Q: The target is BcsC, a bacterial cellulose synthase subunit, with this sequence: MDSGNTNAVRGLANIYRQQSPEKAEAFIASLSASQRRSIDDIERSLQNDRLAQQAEALENQGKWAQAAALQRQRLALDPGSVWITYRLSQDLWQAGQRSQADTLMRNLAQQKPNDPEQVYAYGLYLSGHDQDRAALAHINSLPRAQWNSNIQELVNRLAKRSGAGNR

The starting design is a 75-residue minibinder: PTVREQVEDLTDAELEAVLNAALRRAFPGETFPPIDWFDVSRLSFSDKVRLLELVVEGASRAAIIAEYRRLLARR

Here is the predicted structure of the unmutated complex.
């Protein structure tokens, strides 16, 4: 099994990962040291998946500060991730750490100013916290040619929400 | 009323919370595998509604994961 087909090992690891982190971890535990090194990237992704599941369980229990601690560990594994930063900001907000959440999202926007994923995530953050005008202003900082369908739909929904307030 | 009609006035964050709660109730203790970990935040509002419709209709875990991947691939 030492020199086994690396593609086969990767394929099985990904199949089990698609089923559950637990199954993938059990499969990886059966591998030789050299086989495990050949899929080190998959193993890191599984660690991130496991932390995500644990954070979600804590969020469901209203344990926002504990969930945030796990999101920080995820971010350390995947620095600059838009969506991990977004999850961390939401957990911090729920934990009463609004200033930290605001700072996180502002820093992400400064680091990735032309990334449509960042624009969408920060737009969601702002509009989810009663800052619709700020959300629209942030979205409009991205050239329209770079807008994806998620951004366009959010803008349409924010415009409708503003118009509904007039009636 | 349709699922969309019932959730139409929610913010994206509120719909996300509803969808995640529905998934946990339908599949307690289940993990959702990611090729880039299952995170409904990345979906548009309409795509979140689509997944919620599947959950309400009693779709299998596999069908929901397949639809999630399809929706991400269209982006």
């Amino acid at each position: 099994m030492d020199s086994g087909n690396t593609n086969a090992v990767r394929g099985l690891a990904n199949i089990y990962r698609q089923q559950s982190p637990e199954k993938a971890e059990a499969f990886i535990a059966s591998l030789s040291a050299s086989q495990r090194r050949s899929i080190d990237d998959i193993e890191r992704s599984l660690q991130n998946d496991r932390l995500a599941q644990q954070a979600e369980a804590l969020e469901n229990q209203g344990k926002w500060a504990q969930a945030a601690a796990l999101q920080r560990q995820r971010l350390a594994l995947d620095p600059g991730s838009v969506w991990i930063t977004y999850r961390l900001s939401q957990d911090l907000w729920q934990a009463g750490q609004r200033s930290q959440a605001d700072t996180l999202m502002r820093n992400l926007a400064q680091q990735k100013p032309n990334d449509p994923e960042q624009v969408y995530a920060y737009g969601l953050y702002l509009s989810g916290h009663d800052q619709d005008r700020a959300a629209l202003a942030h979205i409009n900082s991205l050239p329209r040619a770079q807008w994806n369908s998620n951004i366009q739909e959010l803008v349409n929904r924010l415009a409708k929400r503003s118009g509904a307030g007039n009636r | 009323p349709t699922v969309r009609e019932q959730v139409e006035d929610l913010t994206d964050a509120e719909l996300e919370a509803v969808l995640n709660a529905a998934l946990r109730r339908a599949f307690p203790g289940e993990t959702f595998p990611p090729i880039d970990w299952f995170d409904v935040s990345r979906l548009s509002f309409s795509d979140k509604v689509r997944l919620l419709e599947l959950v309400v209709e009693g779709a299998s875990r596999a069908a929901i994961i397949a639809e999630y991947r399809r929706l991400l691939a269209r982006r």

Where does it sit?

A: It lies across a largely helical surface. Target W83, Y86, Y120 and L124 offer aromatic and hydrophobic groups, while target E56, R87, E153 and R157 supply charges. All structures and binding outcomes here come from computer modelling, not from measurement.

Q: Each binder mutant is compared with the parent, the best design so far. What does F45K do?

A: Binder F45, in helix 4, rests against target R157. Lysine brings a large predicted loss, and the binder can no longer be placed reliably. It probably sets a positive charge against the arginine, where an aromatic ring lies comfortably.

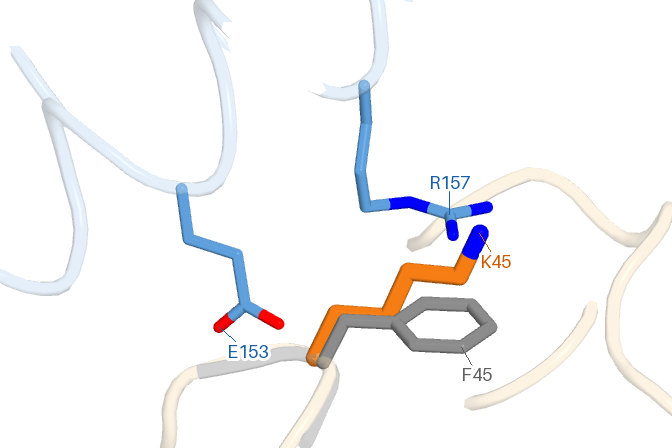
F45K laid onto the parent's pose near target E153 and R157, with the old side chain gray, the new one orange and target residues blue. Only one of the repeated predictions is pictured each time, with dashes for its possible hydrogen bonds; only those that persist from model to model count as bonds in the text.

Q: And I35L?

A: Binder I35, in a loop, only grazes target R17 and Q18. Predicted binding is essentially unchanged, so the parent stays. Leucine just brushes target D49, suggesting that neither isomer contributes much.

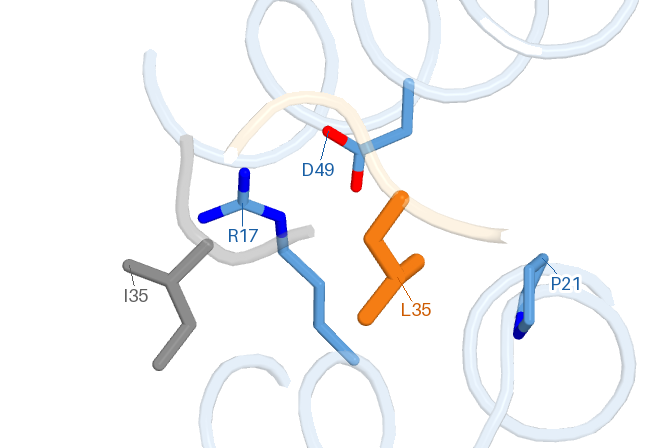
I35L near target R17, P21 and D49, with the parent laid onto the new pose.

Q: What about L43P?

A: Binder loop residue L43 hydrogen-bonds to target Y120 through its backbone. Proline is predicted to be tolerated, though it is not kept. The bond persists, binder T31 gains contact with target E56, and binder D39 forms a salt bridge with target R87. The leucine side chain seems dispensable.

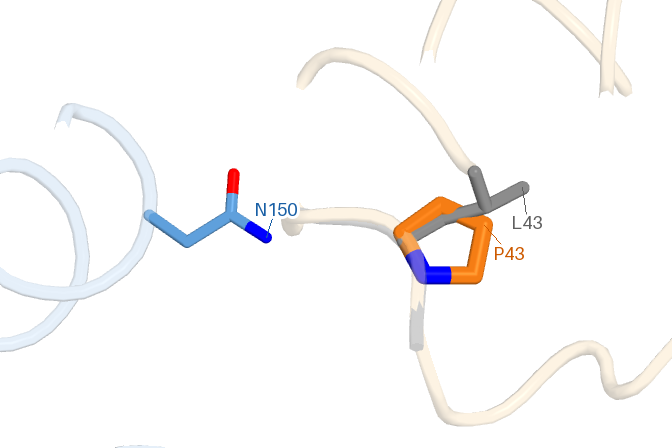
L43P beside target N150.

Q: And L43I, at that same backbone contact?

A: Predicted binding is about the same, and leucine stays. The bond to target Y120 holds and binder D39 again pairs with target R87, while binder R69 leaves target Q18. Both mutants suggest that the main chain does the work here.

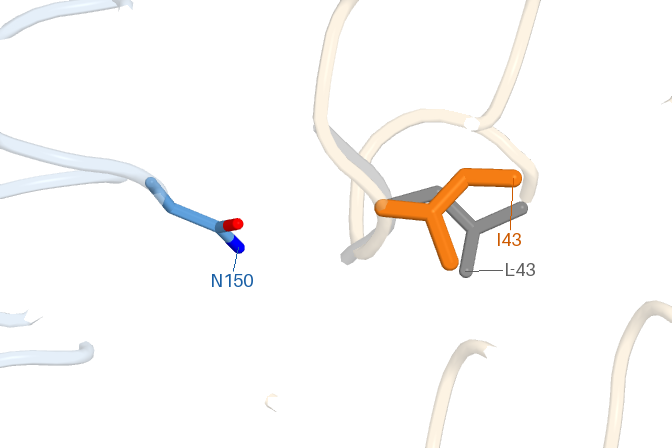
L43I beside target N150.

Q: What happens with T11W?

A: Binder T11, in a loop, lightly touches target R161. Tryptophan is predicted to be highly damaging, and no dependable binding arrangement emerges. Its bulk may not fit, or the threonine may be needed to cap the start of helix 2.

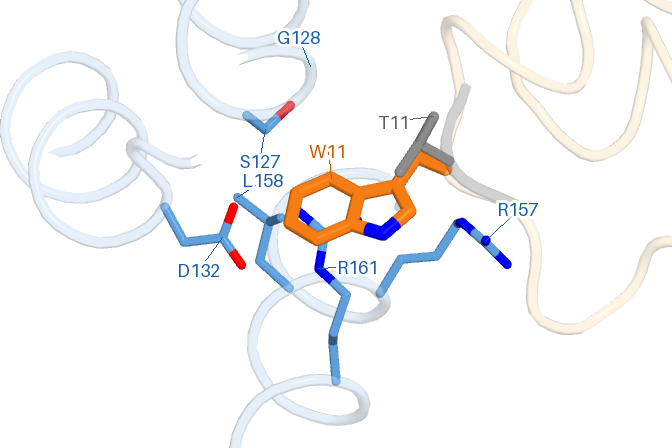
T11W laid onto the parent's pose among target S127, G128, D132, R157, L158 and R161.

Q: How does F45R fare?

A: It replaces the ring lying against target R157 and is predicted to destabilize the complex severely, leaving the binder's position uncertain. As with lysine, lost packing and charge repulsion are the likely causes.

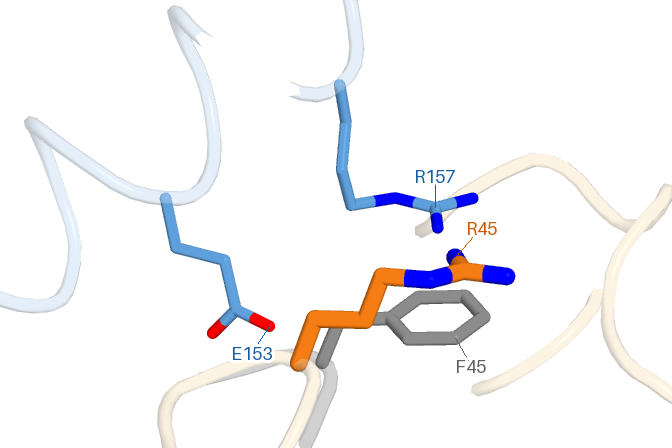
F45R laid onto the parent's pose near target E153 and R157.

Q: What about R24P?

A: Binder R24, in helix 2, forms a salt bridge with target E56 and a hydrogen bond with target N60. The mutant is predicted to bind far worse and has no trustworthy placement. Proline cannot make those bonds and probably disrupts the helix too, so the arginine itself need not be essential.

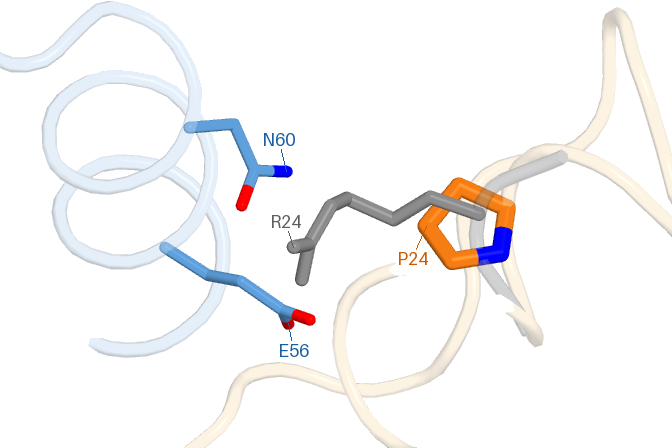
R24P laid onto the parent's pose near target E56 and N60.

Q: And L10M?

A: The backbone of binder L10, in a loop, hydrogen-bonds to target R157. Predicted binding is effectively unchanged, and the parent stays. Methionine makes the same bond, which presumably depends little on the side chain.

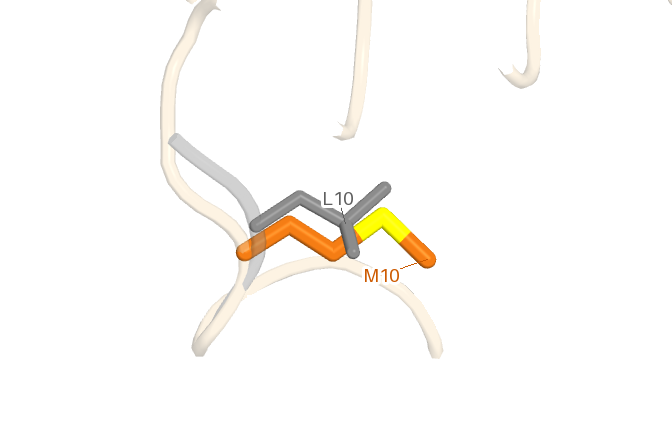
L10M, with no target residue near enough to be drawn.

Q: What does A17R do?

A: Binder A17, in helix 2, has no consistent contact with the target. Arginine gives a large predicted gain, and this mutant becomes the parent. The new side chain only skims target Q94, so the contacts do not explain the size of the effect.

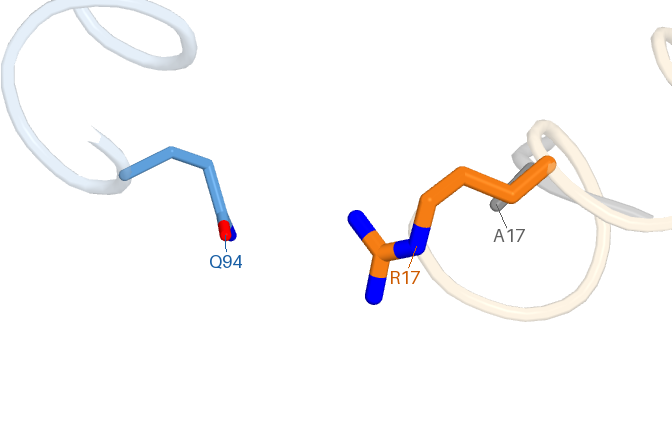
A17R beside target Q94.

Q: What about E16D?

A: Binder E16, also in helix 2, forms a salt bridge with target R87. Predicted binding is improved, and E16D joins A17R in the parent. The shorter aspartate gives up the bridge and just grazes target Y86. Binder L10 also loses its bond to target R157, and binder R24 leaves target N60. These changes offer no clear reason for the gain.

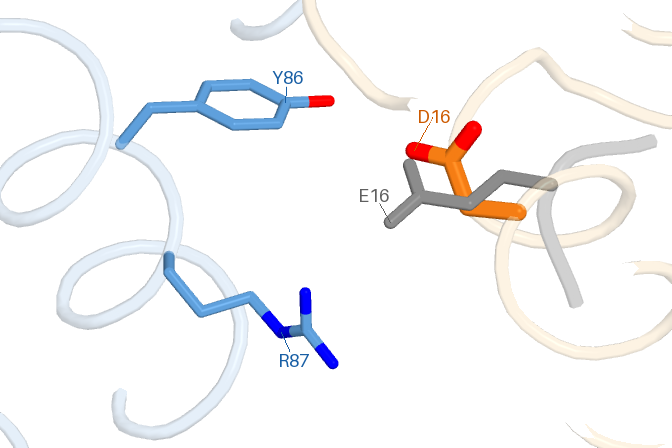
E16D beside target Y86 and R87.

Q: And F38A?

A: Binder F38, in helix 3, makes no lasting target contact. Alanine is predicted to be advantageous and is carried forward. The binder shifts, and its A38 nestles against target W83 and I84. Binder E8 and L10 gain backbone hydrogen bonds to target R157, and binder N20 bonds to target E56 as binder R24 loses its salt bridge there. The small methyl group probably lets helix 3 settle where a ring cannot.

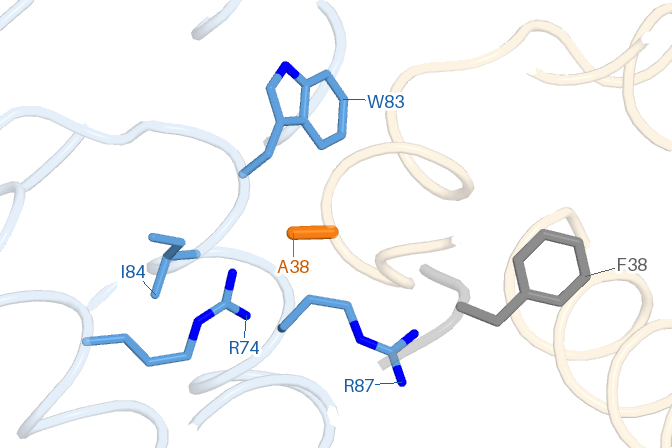
F38A near target R74, W83, I84 and R87, with the previous parent laid onto the new pose.

Q: How does S41W fare?

A: Binder S41, in helix 3, sits against target W83 and Y86. Predicted binding is sharply reduced. Tryptophan lies against target W83 and R87 instead. Binder I35 reaches target D49 and the binder F45 backbone bonds to target E153, but binder E8 loses its bond to target R157, and binder D36 its salt bridge with target R74. The large ring likely crowds a snug spot and disturbs the surrounding contacts.

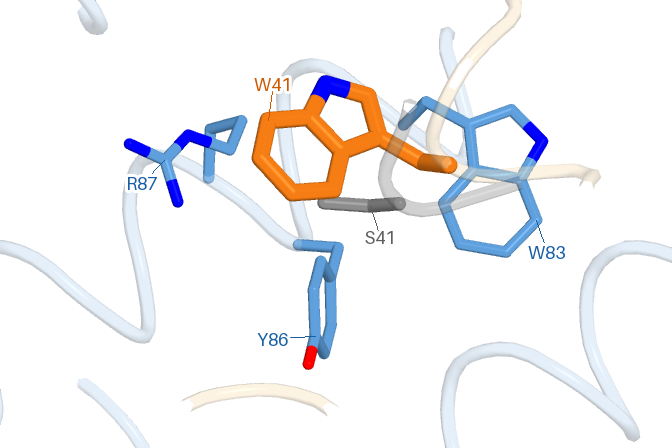
S41W beside target W83, Y86 and R87.

Q: What happens with A38I?

A: Binder A38 is tucked against target W83 and I84. Isoleucine causes a large predicted loss. The binder shifts, position 38 loses steady contact, and binder E8 and L10 release target R157. New salt bridges, from binder R24 to target E56 and binder R75 to target E117, do not compensate. Like phenylalanine, isoleucine appears too large for the space alanine occupies.

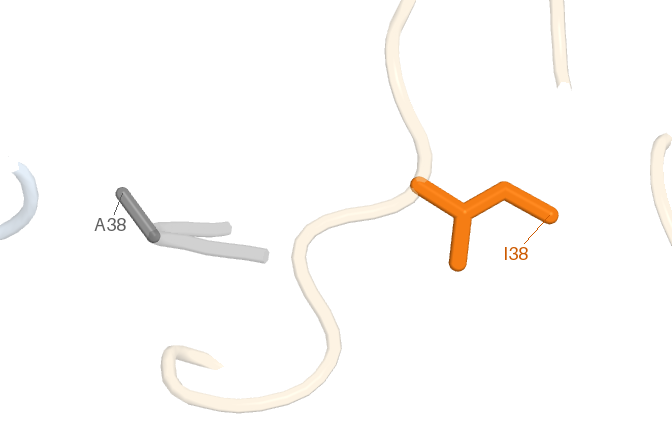
A38I with the parent laid onto the new pose and no target residue near enough to be drawn.

Q: And D36P?

A: Binder D36, in a loop, pairs with target R74 but also lies near the like-charged target D49. Proline is predicted to destabilize the complex. It makes no steady target contact, binder W37 stops packing against target E56, and binder A38 leaves target I84. Binder N20 switches from target E56 to N60. Losing the salt bridge and nearby packing apparently outweighs any relief from repulsion.

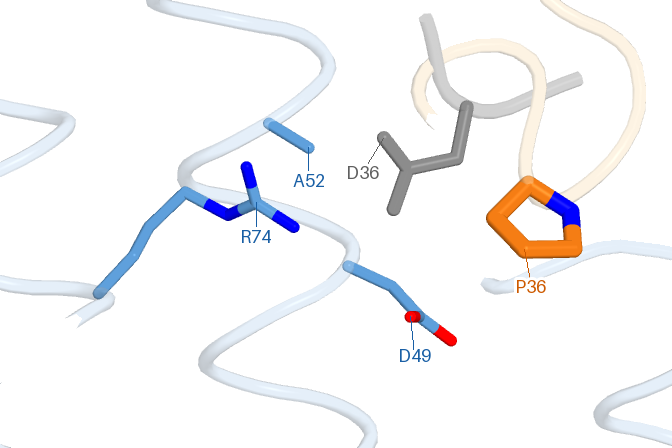
D36P beside target D49, A52 and R74.

Q: What does L10M do in the current parent?

A: Here too, binder L10 bonds to target R157 through its backbone. Methionine is predicted to be tolerated, without a gain that would carry it forward. The bond survives, although binder R75 loses a hydrogen bond to target S149. Again the backbone seems to be what matters.

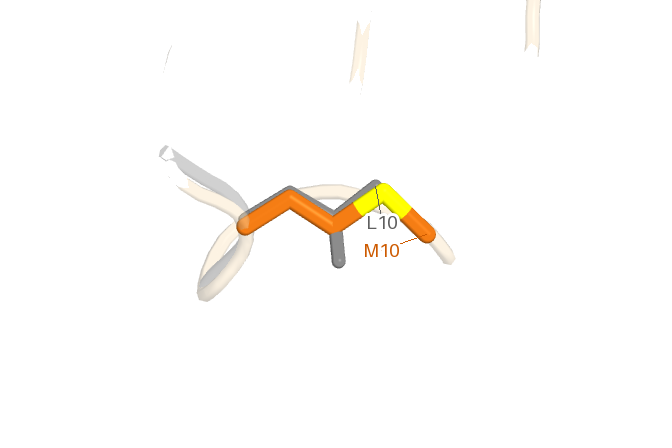
L10M, with no target residue within drawing range.

Q: What about W37E?

A: Binder W37, in helix 3, hydrogen-bonds to target E56 and lies against both that residue and target R87. The mutant is predicted to bind worse. Glutamate finds no steady partner, and the binder shifts. Binder A13 meets target Q90 and binder R24 pairs with target E56, but binder E8 and L10 let go of target R157. Glutamate probably cannot replace the ring's broad surface and may be repelled by target E56.

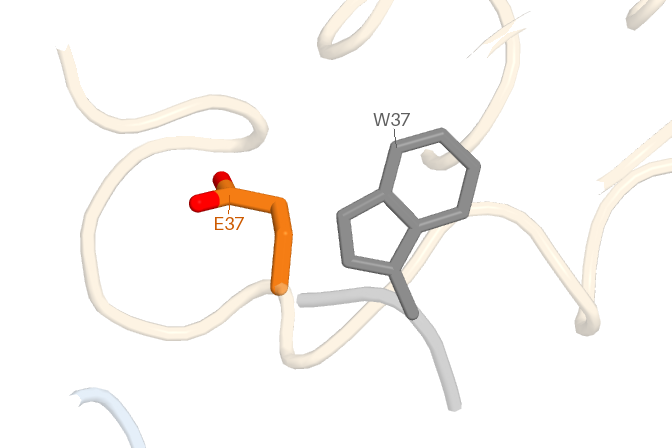
W37E with the parent laid onto the new pose and no target residue close enough to be drawn.

Q: Which design ranks highest overall?

A: E16D/A17R/F38A, which has a confidently modelled interface and is predicted to bind far better than the start: PTVREQVEDLTDAELDRVLNAALRRAFPGETFPPIDWADVSRLSFSDKVRLLELVVEGASRAAIIAEYRRLLARR

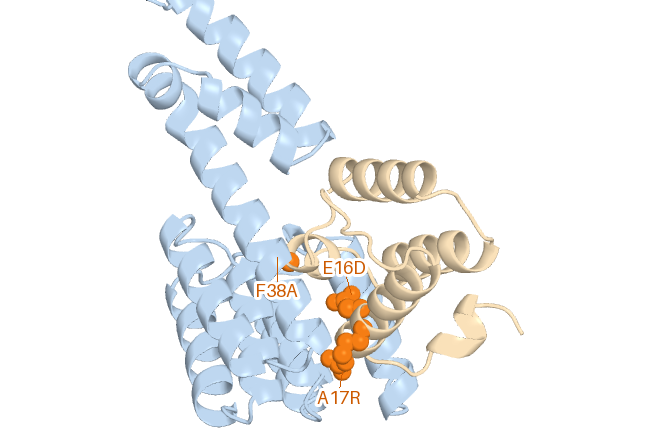
The whole final complex, with the target pale blue, the binder pale orange and the E16D/A17R/F38A side chains as orange spheres.

Q: What does this target want from a binder?

A: The predictions favor small side chains at binder positions 38 and 41, against target W83 and its neighbors. Next to them, they favor binder W37 spanning target E56 and R87, and an acidic binder D36 facing target R74. Around target R157, they favor the aromatic binder F45, accompanied by a salt bridge from binder D12 and backbone bonds from binder E8 and L10. They also prefer aspartate at binder 16 and arginine at 17, for reasons the contacts leave open.

Binder positions 10, 35 and 43 accept the substitutions tried. The predictions argue against positive charge at binder 45, glutamate at 37, bulk at 11, 38 or 41, and proline at 24 or 36.